Client: The target is a plasmid stabilization protein from Burkholderiales, or possibly one domain of it: MITVREFAYSARFAADLKSAPADVQSAVKEALRKLQTNPLAKSLRLHPLKGMPKPAIWKIDVFANKSWQISFEIVGDRAELKRLGTHKSIDRDPR

The starting nanobody, numbered sequentially along the chain, is: EVQLVESGGGLVQAGGSLRLSCVASGIAISEALLAWYRQPPGNERDWVATIIVDLELYADSVKGRFTVSRDNAKNTLYLQMNSLEPEDTATYYCWDFARNIWGQGTLVTVSS

A model of the two together, with the target as the first chain:
């Protein structure tokens, strides 16, 4: 079972977040709080990306409609946030 | 040379408040990737809070009592600590994740 107790982030994640619409920025906060307290919440659709080099890279949905996603790596119980973007953007460049 | 220097620690009674500062030099704080950690006596460092742009994330143990913020004009990251408990006793550090640079820490002691 994945446990996320703490958060770090990359410069790229910060840039992605800064450039996102305000409603997306608010939804990211809620999605990360869910990841922290209930990582199995259906709305997150937490799953690893297949076929990626180690370390494993994980995705969650920000909205129920799958329009925005967050990618991250896990080190111990720390999520290291990598990208915020659309499904296509994340699948092309998830780190 | 990038440096982070924490200050504002001290001895405080349970229920009290302190504000910690982390002053950056050699880099604009808006470009640093900053978090607060703490190390209780005899224990490992524990995450306290992360600020991402304007998004604030907290450890469950401090949520509702602590507030992280920054002032770009003063090149400073803050941690406002309210309703302090003896369990909050620790050395508090700021950390730039991207550069893996820690400050030297500031000691907070909360007496019952």
């Amino acid at each position: 079972m994945i446990t996320v107790r703490e958060f770090a982030y990359s410069a790229r994640f910060a840039a992605d977040l800064k450039s996102a619409p305000a409603d997306v920025q608010s939804a990211v906060k809620e999605a990360l709080r869910k990841l922290q307290t209930n990582p199995l919440a259906k709305s997150l659709r937490l799953h690893p990306l297949k076929g990626m080099p180690k370390p494993a890279i994980w995705k969650i949905d920000v909205f129920a409609n799958k329009s925005w996603q967050i990618s991250f790596e896990i080190v111990g119980d720390r999520a290291e946030l990598k990208r915020l973007g659309t499904h296509k953007s994340i699948d092309r460049d998830p780190r | 040379e990038v440096q982070l220097v924490e200050s504002g620690g001290g001895l405080v009674q349970a229920g009290g408040s302190l504000r910690l500062s982390c002053v950056a030099s050699g880099i604009a704080i808006s470009e640093a990737l900053l978090a607060w950690y703490r190390q209780p006596p005899g224990n490992e460092r524990d995450w306290v809070a992360t600020i991402i742009v304007d998004l604030e994330l907290y450890a469950d143990s401090v949520k509702g009592r602590f507030t992280v913020s920054r002032d770009n004009a003063k090149n400073t990251l803050y941690l406002q600590m309210n309703s302090l408990e003896p369990e909050d006793t620790a050395t508090y550090y700021c950390w730039d994740f991207a550069r893996n640079i820690w400050g030297q820490g500031t000691l907070v002691t909360v007496s019952s």

Consultant: The structures and binding effects here are all a prediction model's guesses, presumably reasonable ones, and none is a measurement.

Client: What does L57R do? The binder's Leu57, in CDR2, rests against the target's Phe7 and Leu32.

Consultant: It is predicted to destabilize the complex severely, leaving no reliable binding arrangement. Arginine probably fails because it brings a charge to a greasy patch that leucine suits.

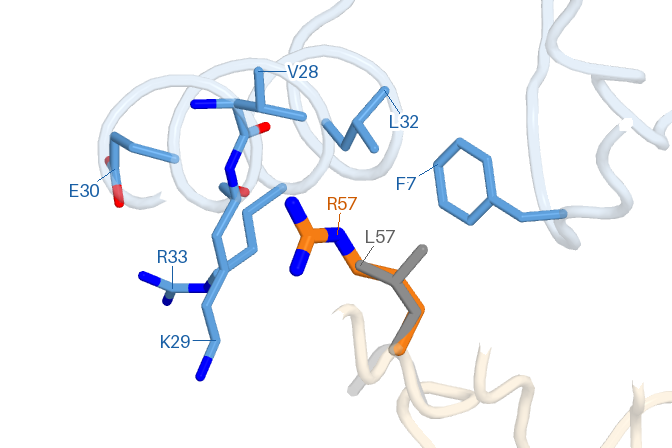
L57R on the earlier pose, near the target's Phe7, Leu32 and Arg33, with the old side chain gray, the new one orange and target residues blue. The close-ups each come from a single predicted structure, whose polar contacts are dashed; the description keeps to bonds found in a majority of the models.

Client: And L33Y, I52F and L55V together? In CDR1, Leu33 touches the target's Tyr9, Ser10 and Ala11. In CDR2, Ile52 meets the target's Tyr9, Phe13, Ala14 and Leu17, and Leu55 its Leu17, Val28 and Lys29.

Consultant: This design comes out far behind in the prediction, with its placement uncertain. The new rings may crowd the interface while valine leaves a gap, but the effects can't be separated.

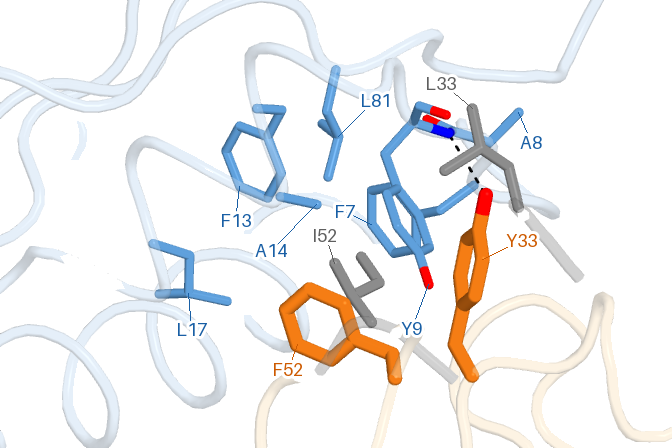
I52F and L33Y, with the target's Tyr9, Phe13, Ala14 and Leu17.

Client: What about I51Q? Ile51, in CDR2, hydrogen-bonds through its backbone to the target's Tyr9.

Consultant: Computed binding drops sharply, and the model can't settle on a complex. Glutamine has the same backbone, so the contact doesn't explain this. Perhaps isoleucine's side chain braces the loop from within.

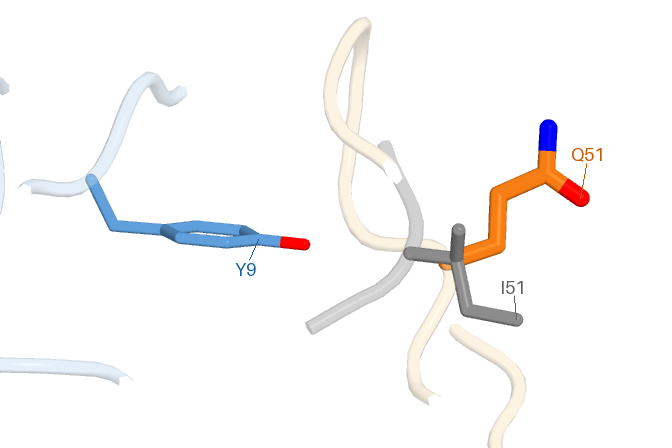
I51Q, with the target's Tyr9.

Client: Take I52L, Y58S and F97Y. Ile52 sits in the cluster around the target's Phe13, the backbone of Tyr58 hydrogen-bonds to the target's Gln36, and Phe97, in CDR3, lies against the target's Ala8, Tyr9 and Glu80.

Consultant: The modelled interface deteriorates badly, and no trustworthy contacts emerge. Leucine branches differently from isoleucine and might fit the cluster poorly, though either of the other mutations could be responsible.

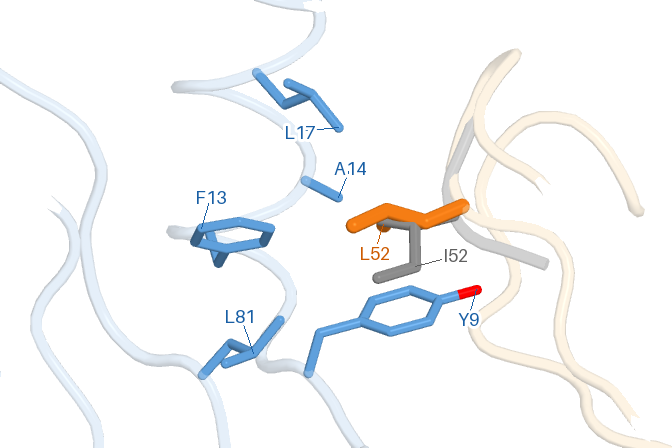
I52L, with the target's Tyr9, Phe13, Ala14 and Leu17.

Client: How does L55G fare? It removes the side chain lying against the target's Leu17, Val28 and Lys29.

Consultant: It is predicted to impair binding greatly, and the docking becomes doubtful. Glycine presumably leaves that hydrophobic surface uncovered, and it may also loosen CDR2.

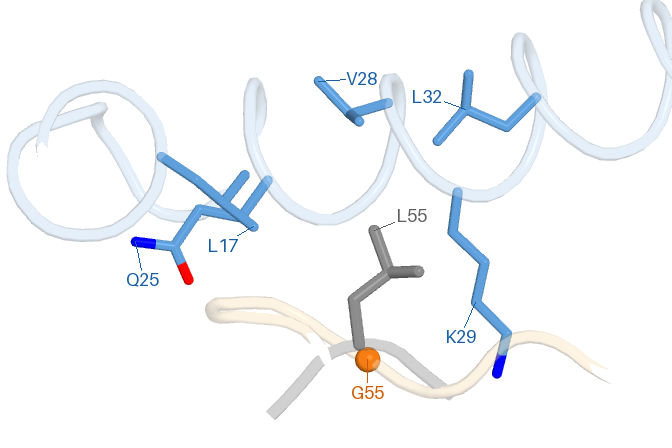
L55G on the earlier pose, with the target's Leu17, Val28 and Lys29.

Client: What if L33W replaces the leucine beside the target's Tyr9, Ser10 and Ala11?

Consultant: The design falls far behind the current lead in the prediction, without a dependable pose. Tryptophan's broad, rigid rings are probably hard to fit so near the target's main chain.

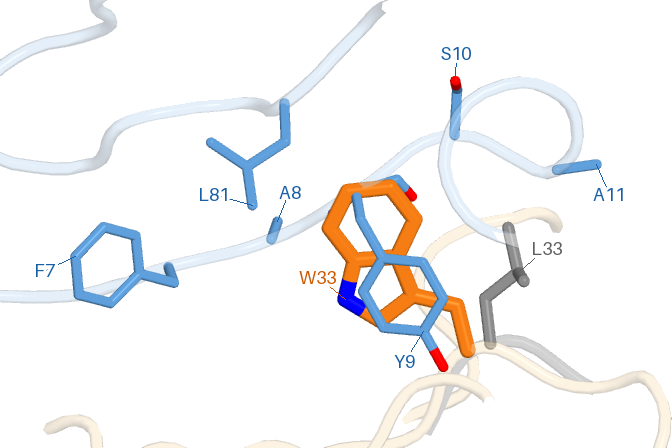
L33W on the earlier pose, with the target's Tyr9, Ser10 and Ala11.

Client: And L34I? Leu34, in CDR1, only grazes the target's Tyr9.

Consultant: Computed binding goes down steeply, and the binder finds no convincing position. So faint a contact can't account for that. This side chain may matter more for the nanobody's own packing.

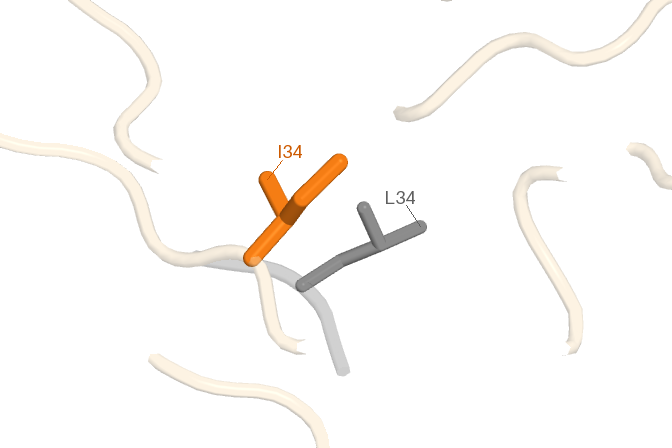
L34I, with no target residue near enough to be drawn.

Client: What happens with F97N, which gives up the ring against the target's Ala8, Tyr9 and Glu80?

Consultant: Predicted binding is about level, so the starting design remains the current lead. Asn97 hydrogen-bonds to the backbone of the target's Tyr9, which plausibly makes up for the lost ring contacts.

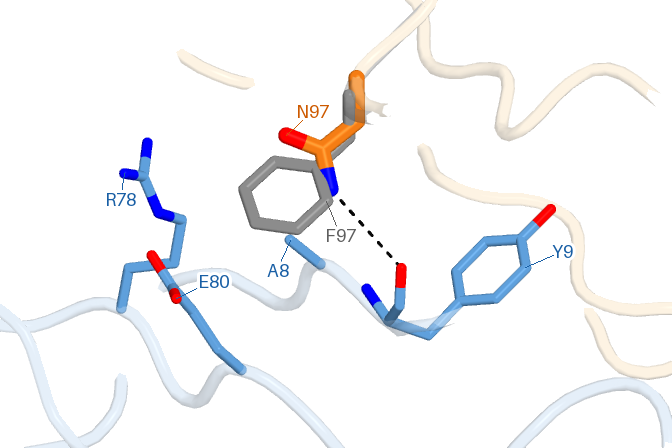
F97N, with the target's Ala8, Tyr9 and Glu80.

Client: Suppose L33Q joins I51Q and L57R. Leu33 borders the target's Tyr9 to Ala11, Ile51 has its backbone bond to that Tyr9, and Leu57 covers the target's Phe7 and Leu32.

Consultant: The combination is predicted to destabilize the complex heavily, with no clear binding mode. I51Q and L57R each do that alone, so we learn little about glutamine at position 33.

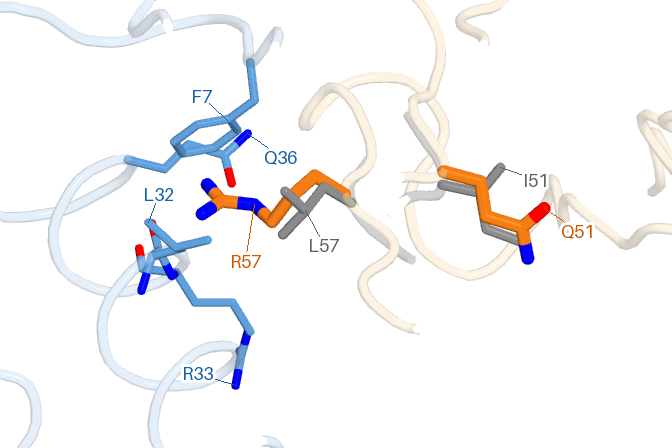
L57R and I51Q on the earlier pose, with the target's Phe7, Leu32, Arg33 and Gln36.

Client: How about L33F, in place of the leucine touching the target's Tyr9, Ser10 and Ala11?

Consultant: The modelled interface deteriorates sharply and its geometry becomes unreliable. Together with tryptophan, this suggests that an aromatic ring is the wrong shape for the site, however hydrophobic it is.

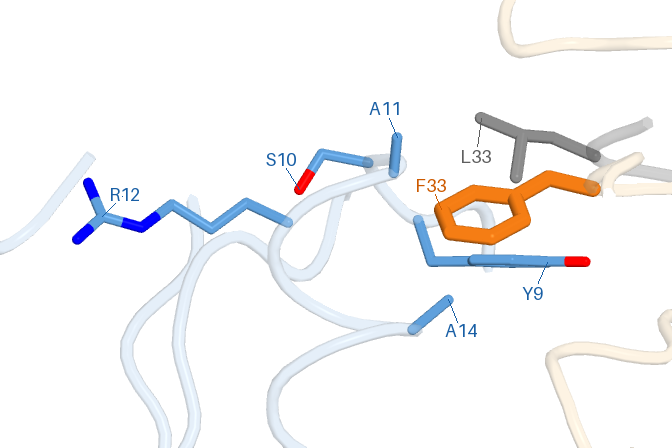
L33F on the earlier pose, with the target's Tyr9, Ser10 and Ala11.

Client: And L55F, where leucine meets the target's Leu17, Val28 and Lys29?

Consultant: It comes out a long way behind in the prediction, and its contacts can't be trusted. Since glycine also fares poorly, the site seems to want a medium-sized side chain, and phenylalanine may overfill it.

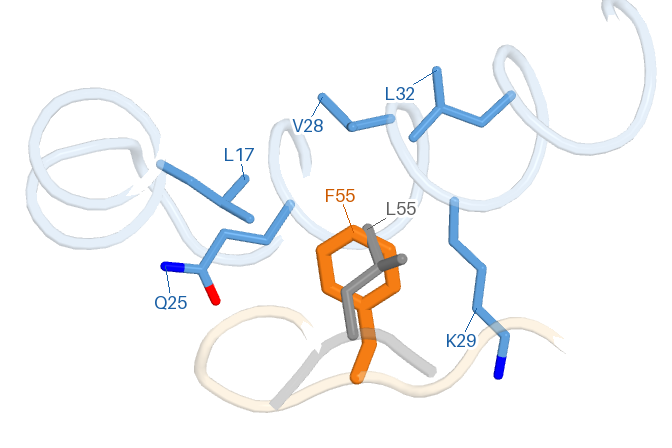
L55F, with the target's Leu17, Val28 and Lys29.

Client: What does W95Q do? Trp95, at the base of CDR3, just brushes the target's Arg78.

Consultant: It is predicted to impair binding severely, leaving the binder's placement unresolved. That light contact hardly explains it, though the large ring might support neighbouring binder residues.

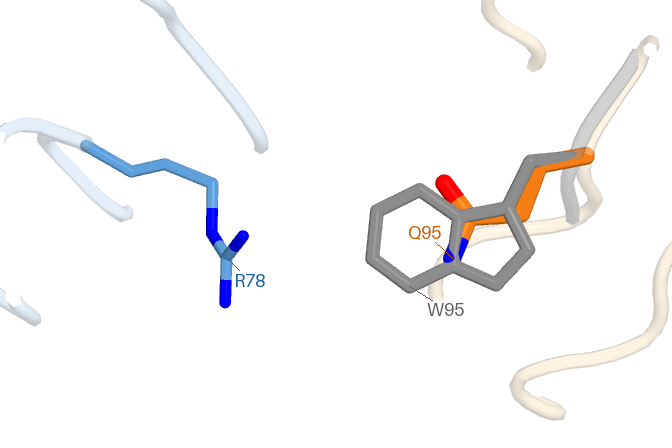
W95Q on the earlier pose, with the target's Arg78.

Client: What about F97W, enlarging the ring that lies against the target's Ala8, Tyr9 and Glu80?

Consultant: Computed binding goes down, plainly but not drastically. Trp97 keeps those partners, while the binder's Leu33 loses touch with the target's Ala11. The extra bulk may nudge the binder without gaining anything.

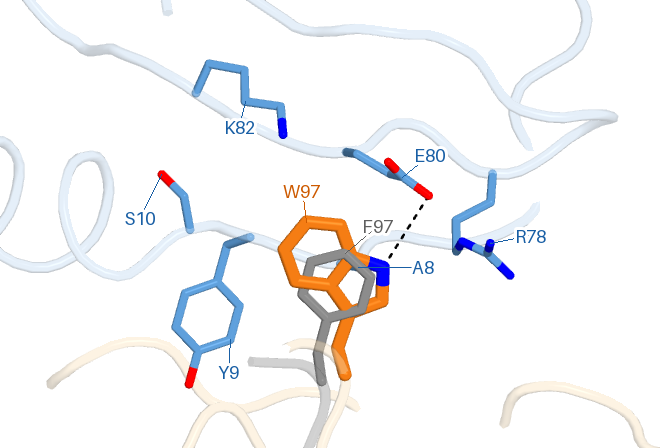
F97W, with the target's Ala8, Tyr9 and Glu80.

Client: And L33R, again replacing the leucine against the target's Tyr9, Ser10 and Ala11?

Consultant: This is predicted to stabilize the complex greatly, and it becomes the current lead. The binder's Arg33 keeps those contacts and adds a hydrogen bond to the backbone of the target's Tyr9, although the binder's Phe97 no longer reaches the target's Glu80. Arginine is slender and flexible, so it can probably lie where rings don't fit and still deliver a hydrogen-bond donor.

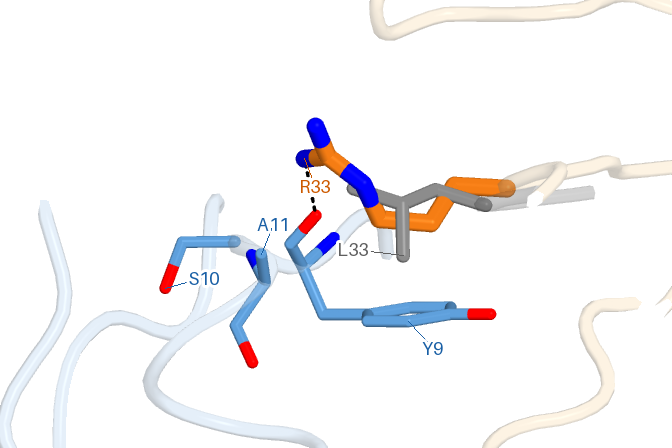
L33R, with the target's Tyr9, Ser10 and Ala11.

Client: With L33R carried forward, what does V53D do? Val53, in CDR2, contacts the target's Ala14, Leu17 and Lys18.

Consultant: The design lands far behind the current lead in the prediction, with no credible pose. Losing valine's nonpolar contact with that helix may be costly in this setting, and the target's nearby Lys18 apparently doesn't compensate by attracting aspartate.

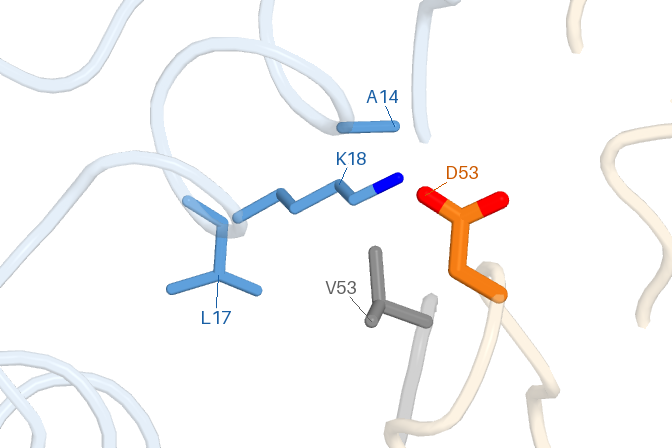
V53D, with the target's Ala14, Leu17 and Lys18.

Client: Consider V53N, E56Y and F97L. Val53 lies on that same helix, Glu56 in CDR2 skims the target's Lys29, and Phe97 now touches the target's Ala8 and Tyr9.

Consultant: The modelled interface deteriorates greatly, and no firm arrangement appears. The design gives up valine, a negative charge near a target lysine, and an aromatic ring. Any of these losses could matter.

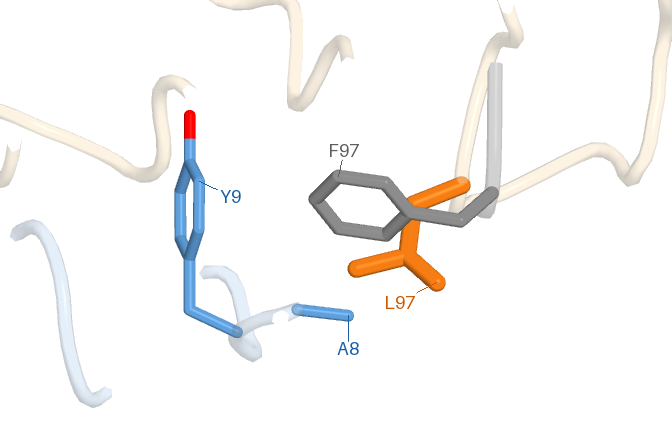
F97L on the earlier pose, with the target's Ala8 and Tyr9.

Client: What about L55I, for the leucine against the target's Leu17, Val28 and Lys29?

Consultant: Computed binding is essentially unchanged, and the current lead keeps its leucine. Ile55 touches the same residues, which fits the idea that the site needs an aliphatic side chain of about this size.

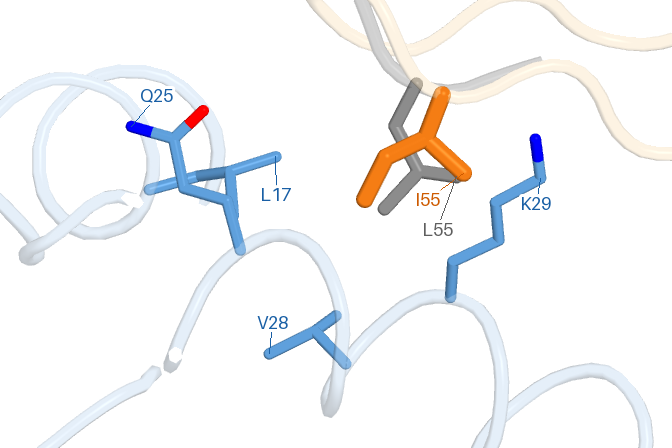
L55I, with the target's Leu17, Val28 and Lys29.

Client: And A32M, V53D and F97Q together? Ala32, in CDR1, grazes the target's Tyr9, Val53 meets its Ala14, Leu17 and Lys18, and Phe97 its Ala8 and Tyr9.

Consultant: They are predicted to improve binding clearly, so this design becomes the current lead. Gln97 hydrogen-bonds to the backbone of the target's Tyr9. Met32 still only grazes that tyrosine, Asp53 just brushes the target's Lys18, and the binder's Arg33 loses contact with the target's Ala11. The new hydrogen bond may help, but no single mutation can take the credit. V53D alone is very damaging in the prediction, so its effect seems to depend on its companions, in a way the contacts don't explain.

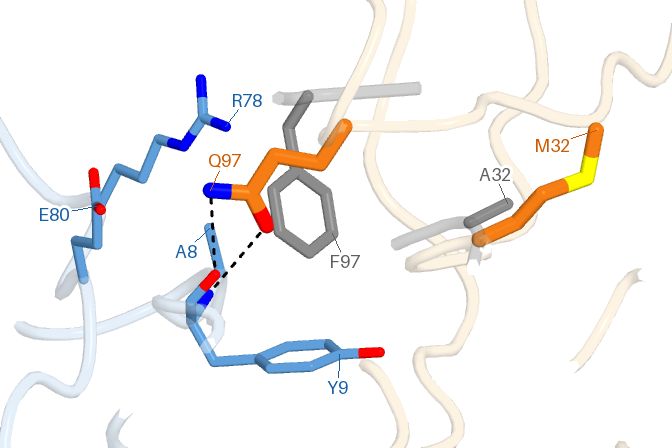
F97Q and A32M, with the target's Ala8, Tyr9, Arg78 and Glu80.

Client: Which design is best overall?

Consultant: That one, carrying A32M, L33R, V53D and F97Q. It comes out far ahead of the start in the prediction, with a confidently modelled interface: EVQLVESGGGLVQAGGSLRLSCVASGIAISEMRLAWYRQPPGNERDWVATIIDDLELYADSVKGRFTVSRDNAKNTLYLQMNSLEPEDTATYYCWDQARNIWGQGTLVTVSS

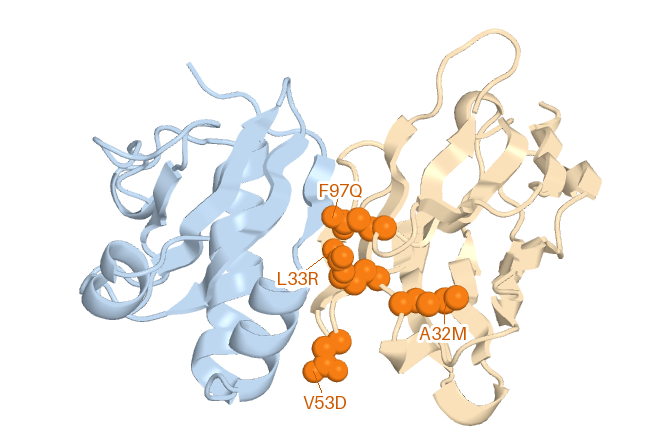
The whole final complex, with the target pale blue, the binder pale orange and the side chains that differ from the start as orange spheres.

Client: So what does this target want from a binder?

Consultant: The predictions favor hydrogen bonds along the target's strand from Glu6 to Tyr9, with close hydrophobic packing beside it. The binder's Tyr37 bonds to the target's Glu6, Thr50 to the backbone of its Phe7, and the backbone of Ile51 to its Tyr9, while the binder's Trp47 lies over the start of the strand. The backbone of the target's Tyr9 also takes bonds from the binder's Arg33, the clearest single gain, and Gln97, a position where an amide can replace a ring.

On the helices, the predictions favor medium aliphatic binder side chains: Ile52 against the target's Phe13, Ala14 and Leu17, leucine or isoleucine at 55 against its Leu17, Val28 and Lys29, and Leu57 between its Leu32 and the strand's Phe7. The backbone of the binder's Tyr58 adds a bond to the target's Gln36.

They argue against rings at binder position 33, glycine or phenylalanine at 55, arginine at 57 and tryptophan at 97, and they support Asp53 only alongside Met32 and Gln97. They also favor keeping the binder's Leu34, Ile51 and Trp95, where the substitutions tried cost far more than the contacts would suggest.